# Shaping a nanobody against a small bacterial domain

The target is a protein-tyrosine-phosphatase-like N-terminal domain-containing protein from Microbacterium, possibly just one domain of it. The site combines an N-terminal loop with helical surfaces bearing acidic and hydrophobic side chains.

Target: MNAHRGQDGLLSPDLVLHRAAERLAHQFTGTVNEETVERVVFESYTALARTAAVTTHLPTVAEKFARDRLTAAS

Starting nanobody: QVQLVESVGGLVQPGDSLRLSCAASGPTAFNRPMAWFRQVPGKEREFVSHIGRFGSTKYADSVEGRFTISRDSAKRTVYLQMNTLAPEDTAAYYCAATKRFGSDRVEPEDYDSWGQGTLVTVSS

Here is the predicted structure of the unmutated complex.
């Protein structure tokens, strides 16, 4: 199966955020289920994107924000 | 549980276009990855197209270049624009959603919410 890139020729956040969620799911194995980790990562990105003036490093910031939230909940 | 309702399909002629829509209702988080599948009686459901939460798309080889998936988060709706329809596109079309946000979700078993299906018939 082939995937198309995002609208403007850049990779969409879907791939980058999925990989971040995989890293965090590995980190929280046995503590937070993978589905919850994925949801928190994608929700963190969505919340940050609403107010961000520049999105270049936004997935990285979202991963950090998600990690902090998952740590506080565990 | 997301409830999914497909638009009415139809009977069209070869070469025609048809646009299907899939409206989501029910509890939160519509922004899940969504897909279209199709099924000819007697065969297993076949993957047609997938769209990620932020717009990444994938297509089966048999429809790439002819079909386009898109979504409108404000209307909580996913669309399948089907161009250059041929008799082999005749099938029941189903929209589906998954709780998993990852990419390549091309197997029916990856999806936990399904519409009831809508028939598209392309005359031969």
């Amino acid at each position: 199966m082939n995937a198309h890139r995002g609208q403007d020729g850049l990779l969409s956040p879907d791939l980058v955020l999925h990989r971040a969620a995989e890293r965090l799911a590995h980190q929280f194995t046995g503590t937070v289920n993978e589905e919850t980790v994925e949801r928190v990562v994608f929700e963190s990105y969505t919340a940050l994107a609403r107010t961000a003036a520049v999105t270049t490093h936004l997935p990285t910031v979202a991963e950090k924000f998600a990690r902090d939230r998952l740590t506080a909940a565990s | 549980q997301v409830q999914l309702v497909e638009s009415v399909g139809g009977l069209v002629q070869p070469g025609d276009s048809l646009r299907l829509s899939c409206a989501a209702s029910g509890p939160t988080a519509f922004n899940r990855p969504m897909a279209w599948f199709r099924q000819v009686p007697g065969k297993e459901r076949e993957f047609v197209s997938h769209i990620g939460r932020f717009g990444s798309t994938k297509y089966a080889d048999s429809v790439e270049g002819r079909f386009t998936i898109s979504r409108d988060s404000a209307k909580r709706t996913v669309y399948l624009q089907m161009n250059t329809l041929a008799p082999e596109d005749t099938a029941a079309y189903y929209c589906a959603a998954t709780k998993r946000f990852g990419s390549d979700r091309v197997e029916p078993e990856d999806y936990d919410s399904w519409g009831q299906g809508t028939l598209v018939t392309v005359s031969s």

All structures and binding effects here come from computer prediction, not experiment. Numbering is sequential along each chain, without an antibody scheme. Mutations are always in the binder, and each mutant is compared with the working design, the best so far.

## 1. G52S and K99V

What do G52S in CDR2 and K99V in CDR3 do together?

Result: The pair is predicted to destabilize the complex greatly. G52 grazes target D14, and K99 rests against target E35. Serine may crowd the former while valine removes a complementary charge, but the mutant has no reliable pose to confirm either.

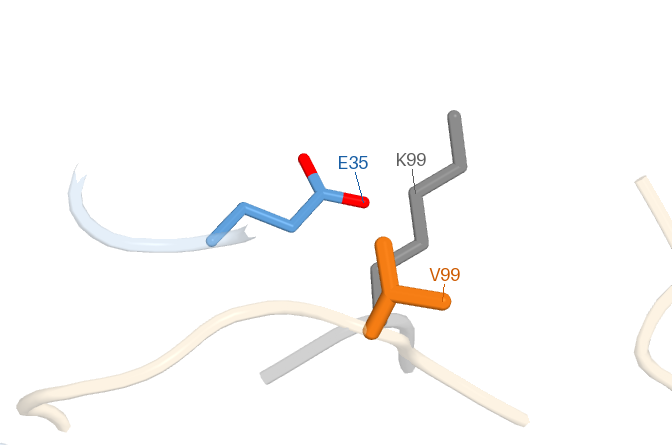
K99V near target E35, overlaid on the earlier pose, with the old side chain gray, the new orange and target residues blue. The close-ups each come from a single predicted structure, whose polar contacts are dashed; only those that persist from model to model count as bonds in the text.

## 2. R100Q

How does R100Q in CDR3 fare?

Result: It is predicted to destabilize the complex. R100 forms salt bridges with target E34 and E38. The mutant's placement is uncertain, but neutral glutamine cannot supply that charge pairing.

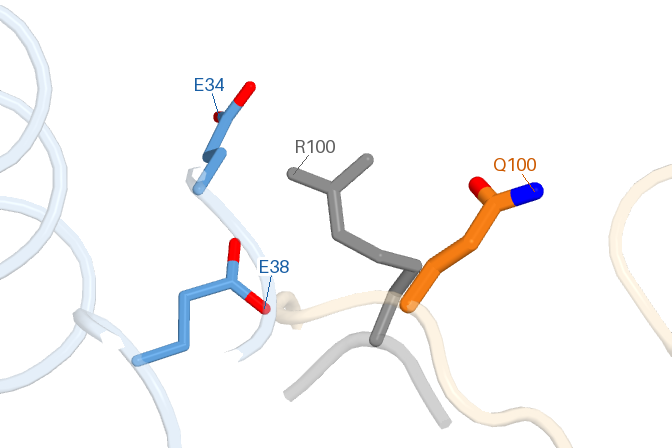
R100Q with target E34 and E38, overlaid on the earlier pose.

## 3. R53F

What follows from R53F in CDR2?

Result: The model predicts a less stable complex, with no dependable pose. R53 lies against target F42 and hydrogen-bonds to target T46 and, through backbone, D14. Phenylalanine's lack of any polar group may matter.

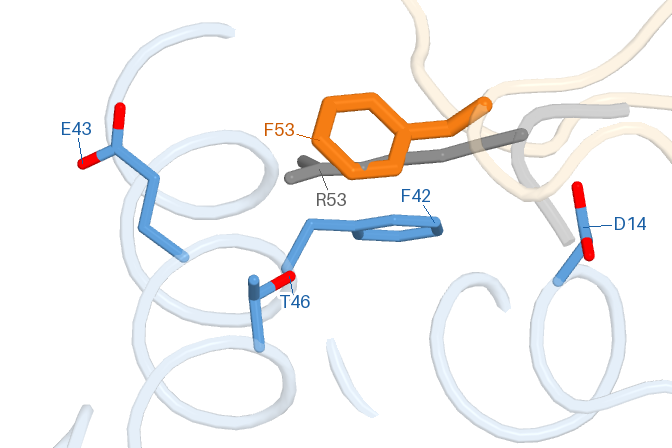
R53F with target D14, F42, E43 and T46.

## 4. G52P

What does G52P do?

Result: Proline is predicted to destabilize the complex, and no clear binding mode emerges. Its ring restricts the backbone, so it may disallow a shape that glycine permits beside target D14.

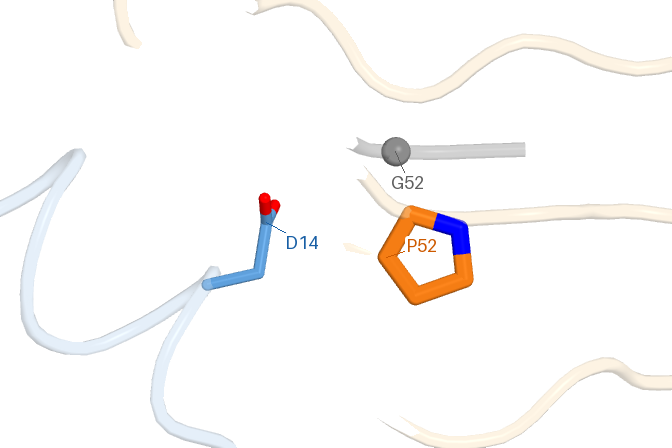
G52P with target D14.

## 5. F54H and K58I

How do F54H and K58I affect CDR2?

Result: A large destabilization is predicted, leaving the pose unresolved. F54 nestles among target P13, D14, L17, F42 and Y45, whereas K58 only brushes target N2 and A3. Polar histidine plausibly suits that largely hydrophobic patch poorly, although neither mutation is tested alone.

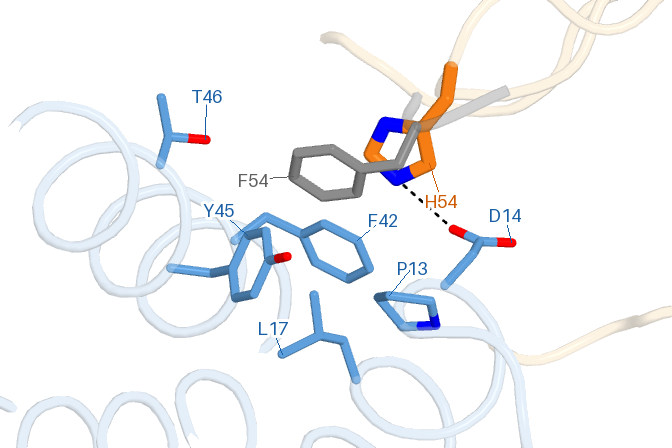
F54H with target P13, D14, L17, F42, Y45 and T46.

## 6. G52S and K58L

What happens when G52S accompanies K58L?

Result: These are predicted to destabilize the complex severely. Both original residues make only glancing contact, and the mutant cannot be placed reliably. G52S also appears in mutant 1, making it a suspect without proving it responsible.

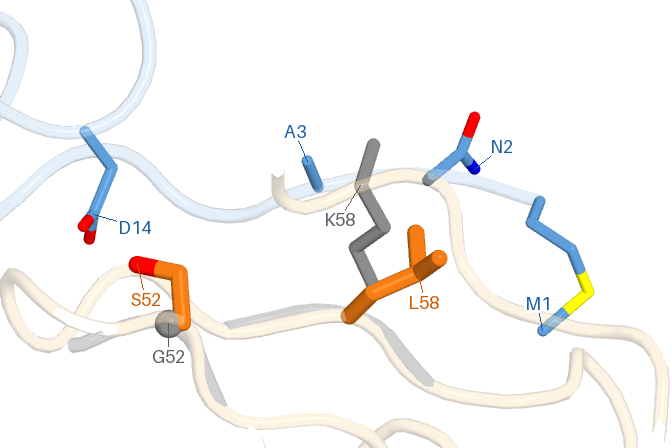
K58L and G52S with target M1, N2, A3 and D14, overlaid on the earlier pose.

## 7. F54L and T57L

What comes of F54L with T57L?

Result: Predicted stability falls, and the docking is uncertain. T57 scarcely reaches target H4, while F54 is extensively packed. Leucine stays hydrophobic but may cover the patch less well than a flat ring; T57L could also contribute.

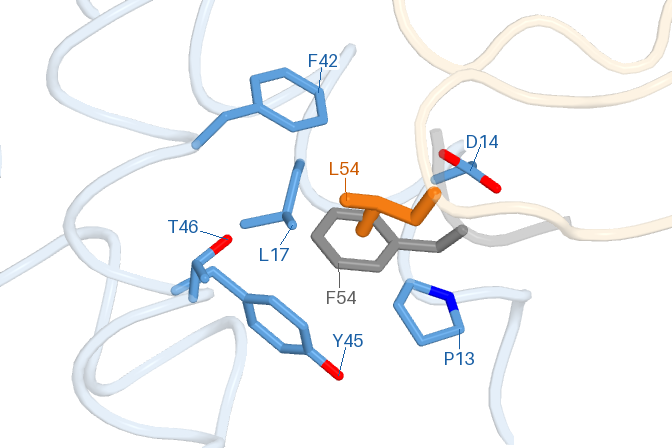
F54L with target P13, D14, L17, F42, Y45 and T46.

## 8. F101M

What is the effect of F101M in CDR3?

Result: It is predicted to stabilize the complex and joins the working design. Methionine keeps the backbone hydrogen bond to target E38 and the packing against target E38 and F42, dropping contact with target R39. A flexible chain may fit more comfortably, though the contacts alone do not explain the gain.

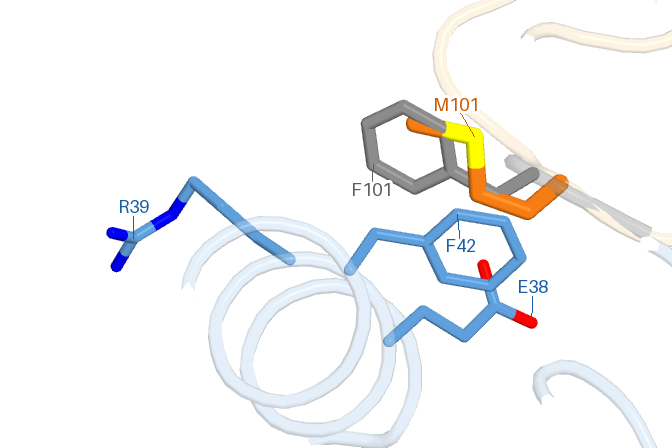
F101M with target E38, R39 and F42.

## 9. G52R

How does G52R fare?

Result: Arginine is predicted to destabilize the complex sharply, with no trustworthy pose. Its charge complements target D14, which G52 skims, so limited room or backbone strain is a likelier explanation than charge.

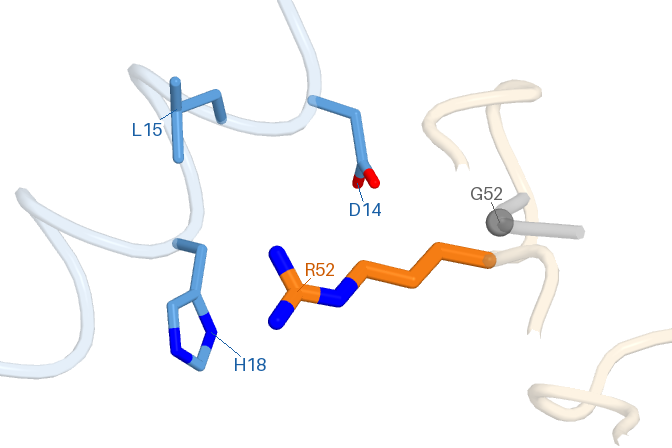
G52R with target D14, L15 and H18.

## 10. G52E

And what about G52E?

Result: Again a large loss of stability is predicted, without a settled pose. Glutamate could repel target D14, but poor outcomes with both charges suggest a need for glycine itself.

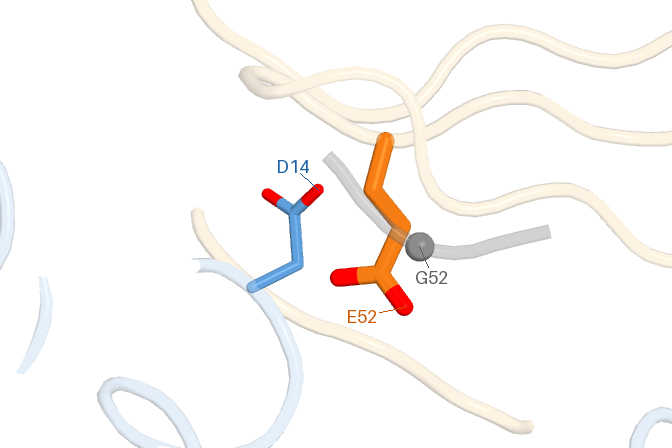
G52E with target D14.

## 11. G55Y and S103T

What do G55Y in CDR2 and S103T in CDR3 change?

Result: Together they are predicted to stabilize the complex, and both enter the working design. Y55 keeps glycine's backbone hydrogen bond to target D14 and trades a backbone pairing with target Q7 for packing against it. Where S103 has no consistent contact, T103 hydrogen-bonds to target H4 and H18 and packs against target H4 and D14.

The pose shifts, bringing binder F47 to target M1 and binder H50 to target H4. The broader interface may explain the gain, which cannot be assigned to either mutation.

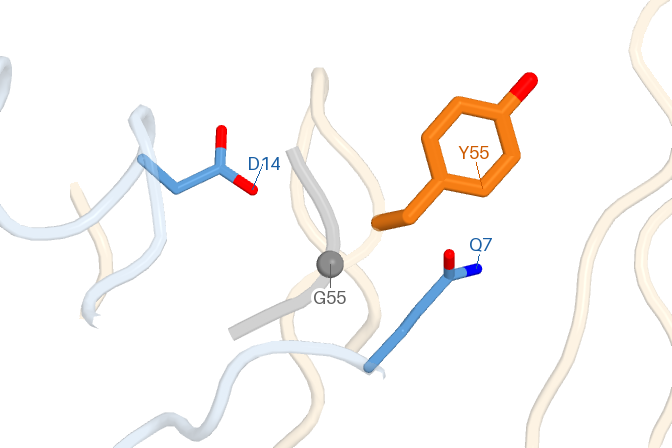
G55Y with target Q7 and D14.

## 12. F54M and S56T

How does the complex respond to F54M with S56T?

Result: The prediction is strong destabilization and an undefined pose. Methionine replaces the ring on the hydrophobic patch, while threonine adds a branch where S56 hydrogen-bonds to target H4 and D14. Either could disturb a close fit.

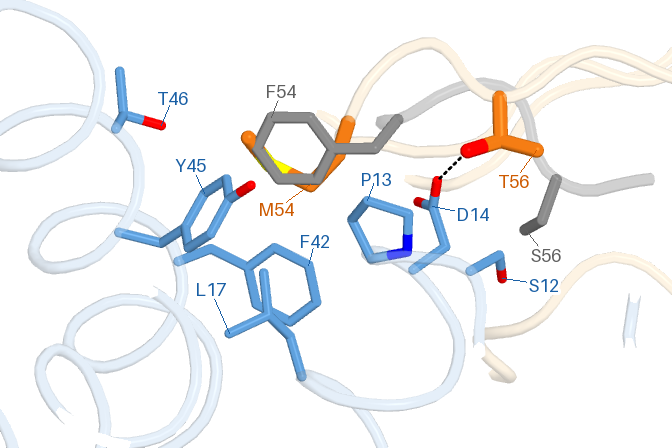
F54M and S56T with target S12, P13, D14, L17, F42, Y45 and T46.

## 13. G52L and F54I

What results from G52L with F54I?

Result: This mutant is predicted to destabilize the complex greatly and has no convincing pose. Leucine adds bulk near target H4 and D14, and isoleucine removes the well-packed ring. Both probably cost something, but their shares are unknown.

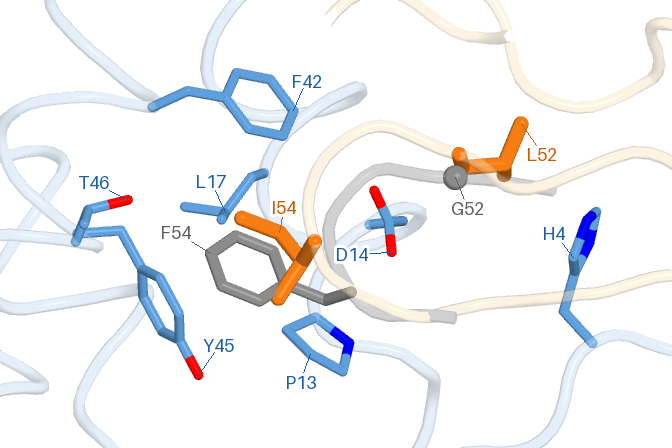
F54I and G52L with target H4, P13, D14, L17, F42, Y45 and T46.

## 14. F30S and R53Y

What do F30S in CDR1 and R53Y do?

Result: A more stable complex is predicted, so the working design takes both. Position 30 has no persistent target contact before or after. Y53 stays against target F42 but loses arginine's backbone bond to target D14. Binder F54 gains a backbone hydrogen bond to target S12, and binder Y55 and R71 gain them to target Q7, while the binder's F47 and H50 contacts disappear.

Better engagement of the target loop may be the reason. The contrast with R53F could reflect tyrosine's hydroxyl, F30S or the intervening mutations.

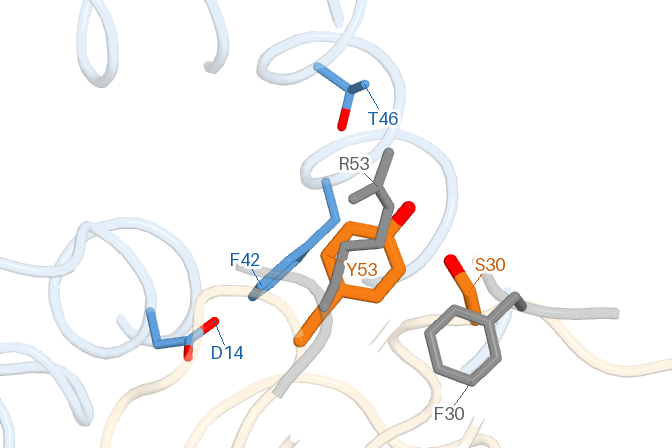
R53Y and F30S, with target D14, F42 and T46.

## 15. Y53K

Does Y53K make a difference?

Result: Lysine is predicted to destabilize the complex. It retains packing on target F42 and restores the backbone bond to target D14, but binder Y55, T57 and R71 lose backbone hydrogen bonds with target Q7 and R5. Tyrosine may help align CDR2 with that loop.

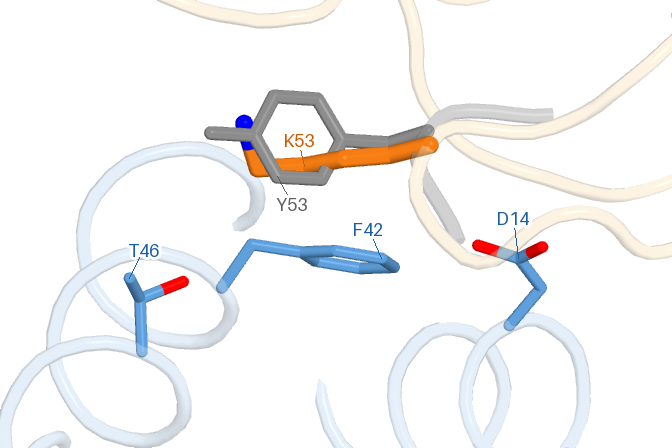
Y53K with target D14, F42 and T46.

## 16. Y53R and Y55N

What happens with Y53R and Y55N?

Result: The pair is predicted to make the complex less stable. R53 regains the backbone bond to target D14, but N55 loses tyrosine's packing and backbone pairing with target Q7. Binder R71 also leaves Q7, and binder K99 and M101 lose packing on target E35 and E38. New contacts from binder H50 and S56 to target H4 apparently do not compensate.

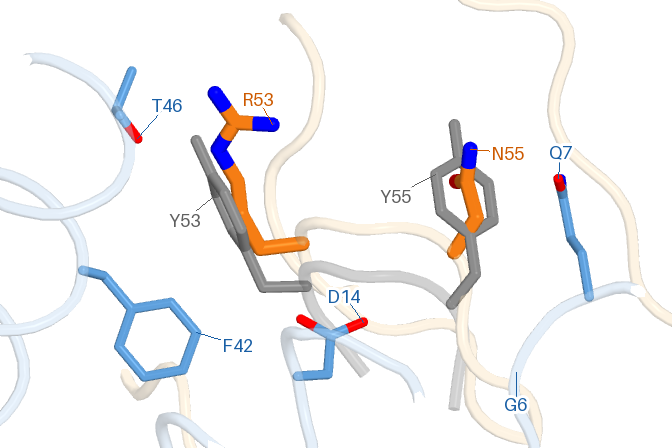
Y55N and Y53R with target G6, Q7, D14, F42 and T46.

## 17. G52D and R105K

How do G52D and the CDR3 mutation R105K fare?

Result: They are predicted to destabilize the complex substantially. D52 puts a negative charge beside target D14. K105, though still positive, loses arginine's salt bridge to target E38 and hydrogen bond to target H18, perhaps through shorter reach. The pose moves, and binder F54 and Y55 lose backbone bonds. Either mutation could be responsible.

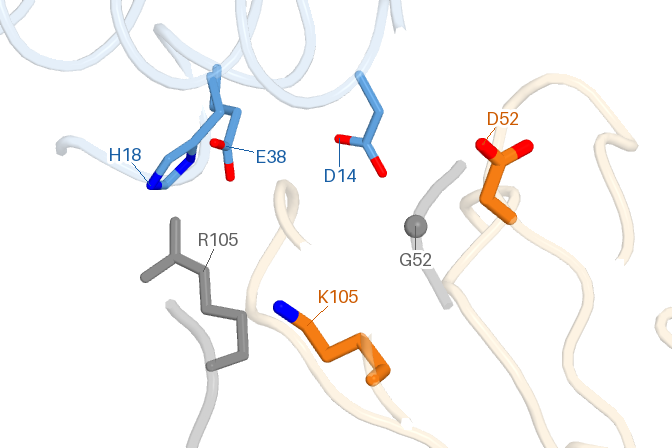
G52D and R105K with target D14, H18 and E38.

## 18. S56A and R105D

What follows from S56A with R105D?

Result: Predicted stability drops steeply. A56 keeps its packing and backbone bond to target D14 but lacks serine's hydrogen-bonding hydroxyl. D105 loses target H18 and E38, plausibly repelled by the glutamate. The binder shifts and sheds backbone bonds to target R5, Q7 and S12; the two mutations' effects cannot be separated.

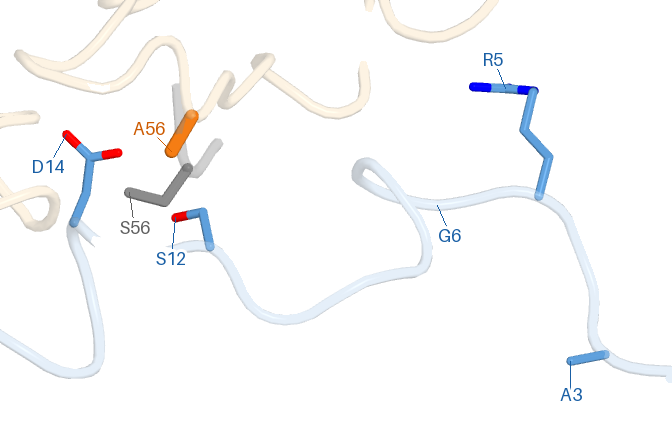
S56A with target A3, R5, G6, S12 and D14.

## 19. G102T

What does G102T do in CDR3?

Result: Threonine is predicted to destabilize the complex. Glycine lightly touches target D14, H18 and F42, whereas T102 packs against target H18 and E38. However, binder F54 loses its bond to target S12, and binder Y55 releases target Q7. The added bulk may push CDR2 out of position.

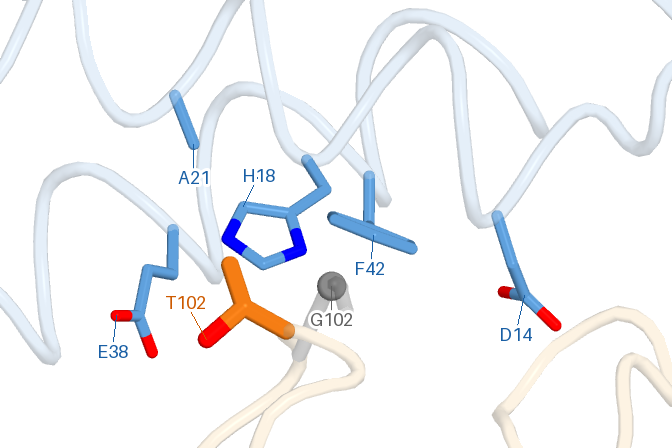
G102T with target D14, H18, A21, E38 and F42.

## What this target wants

The overall best is mutant 14, carrying F30S, R53Y, G55Y, F101M and S103T. It is predicted to form a far more stable complex than the starting nanobody, with moderate confidence in the interface.

Final nanobody: QVQLVESVGGLVQPGDSLRLSCAASGPTASNRPMAWFRQVPGKEREFVSHIGYFYSTKYADSVEGRFTISRDSAKRTVYLQMNTLAPEDTAAYYCAATKRMGTDRVEPEDYDSWGQGTLVTVSS

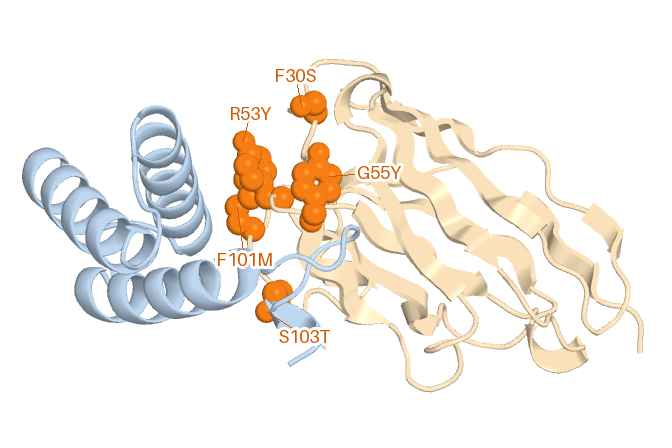
The final complex, target pale blue and binder pale orange, with side chains that differ from the start as orange spheres.

In CDR2, the predictions favor phenylalanine at 54 for the target's hydrophobic patch, serine at 56 for target D14, and tyrosines at 53 and 55 against target F42 and Q7. Backbone bonds from binder Y55 and T57 hold the target's N-terminal loop.

In CDR3, they favor positive residues facing target E34, E35 and E38: lysine at 99 and arginines at 100 and 105. Methionine at 101 packs on target F42, and threonine at 103 hydrogen-bonds to target H18. Several of these preferences rest only on paired mutations.

The predictions argue against replacing binder G52 or G102, removing the F54 ring, placing acids beside the target's carboxylates, or gaining local contact at the expense of backbone bonds to the target loop.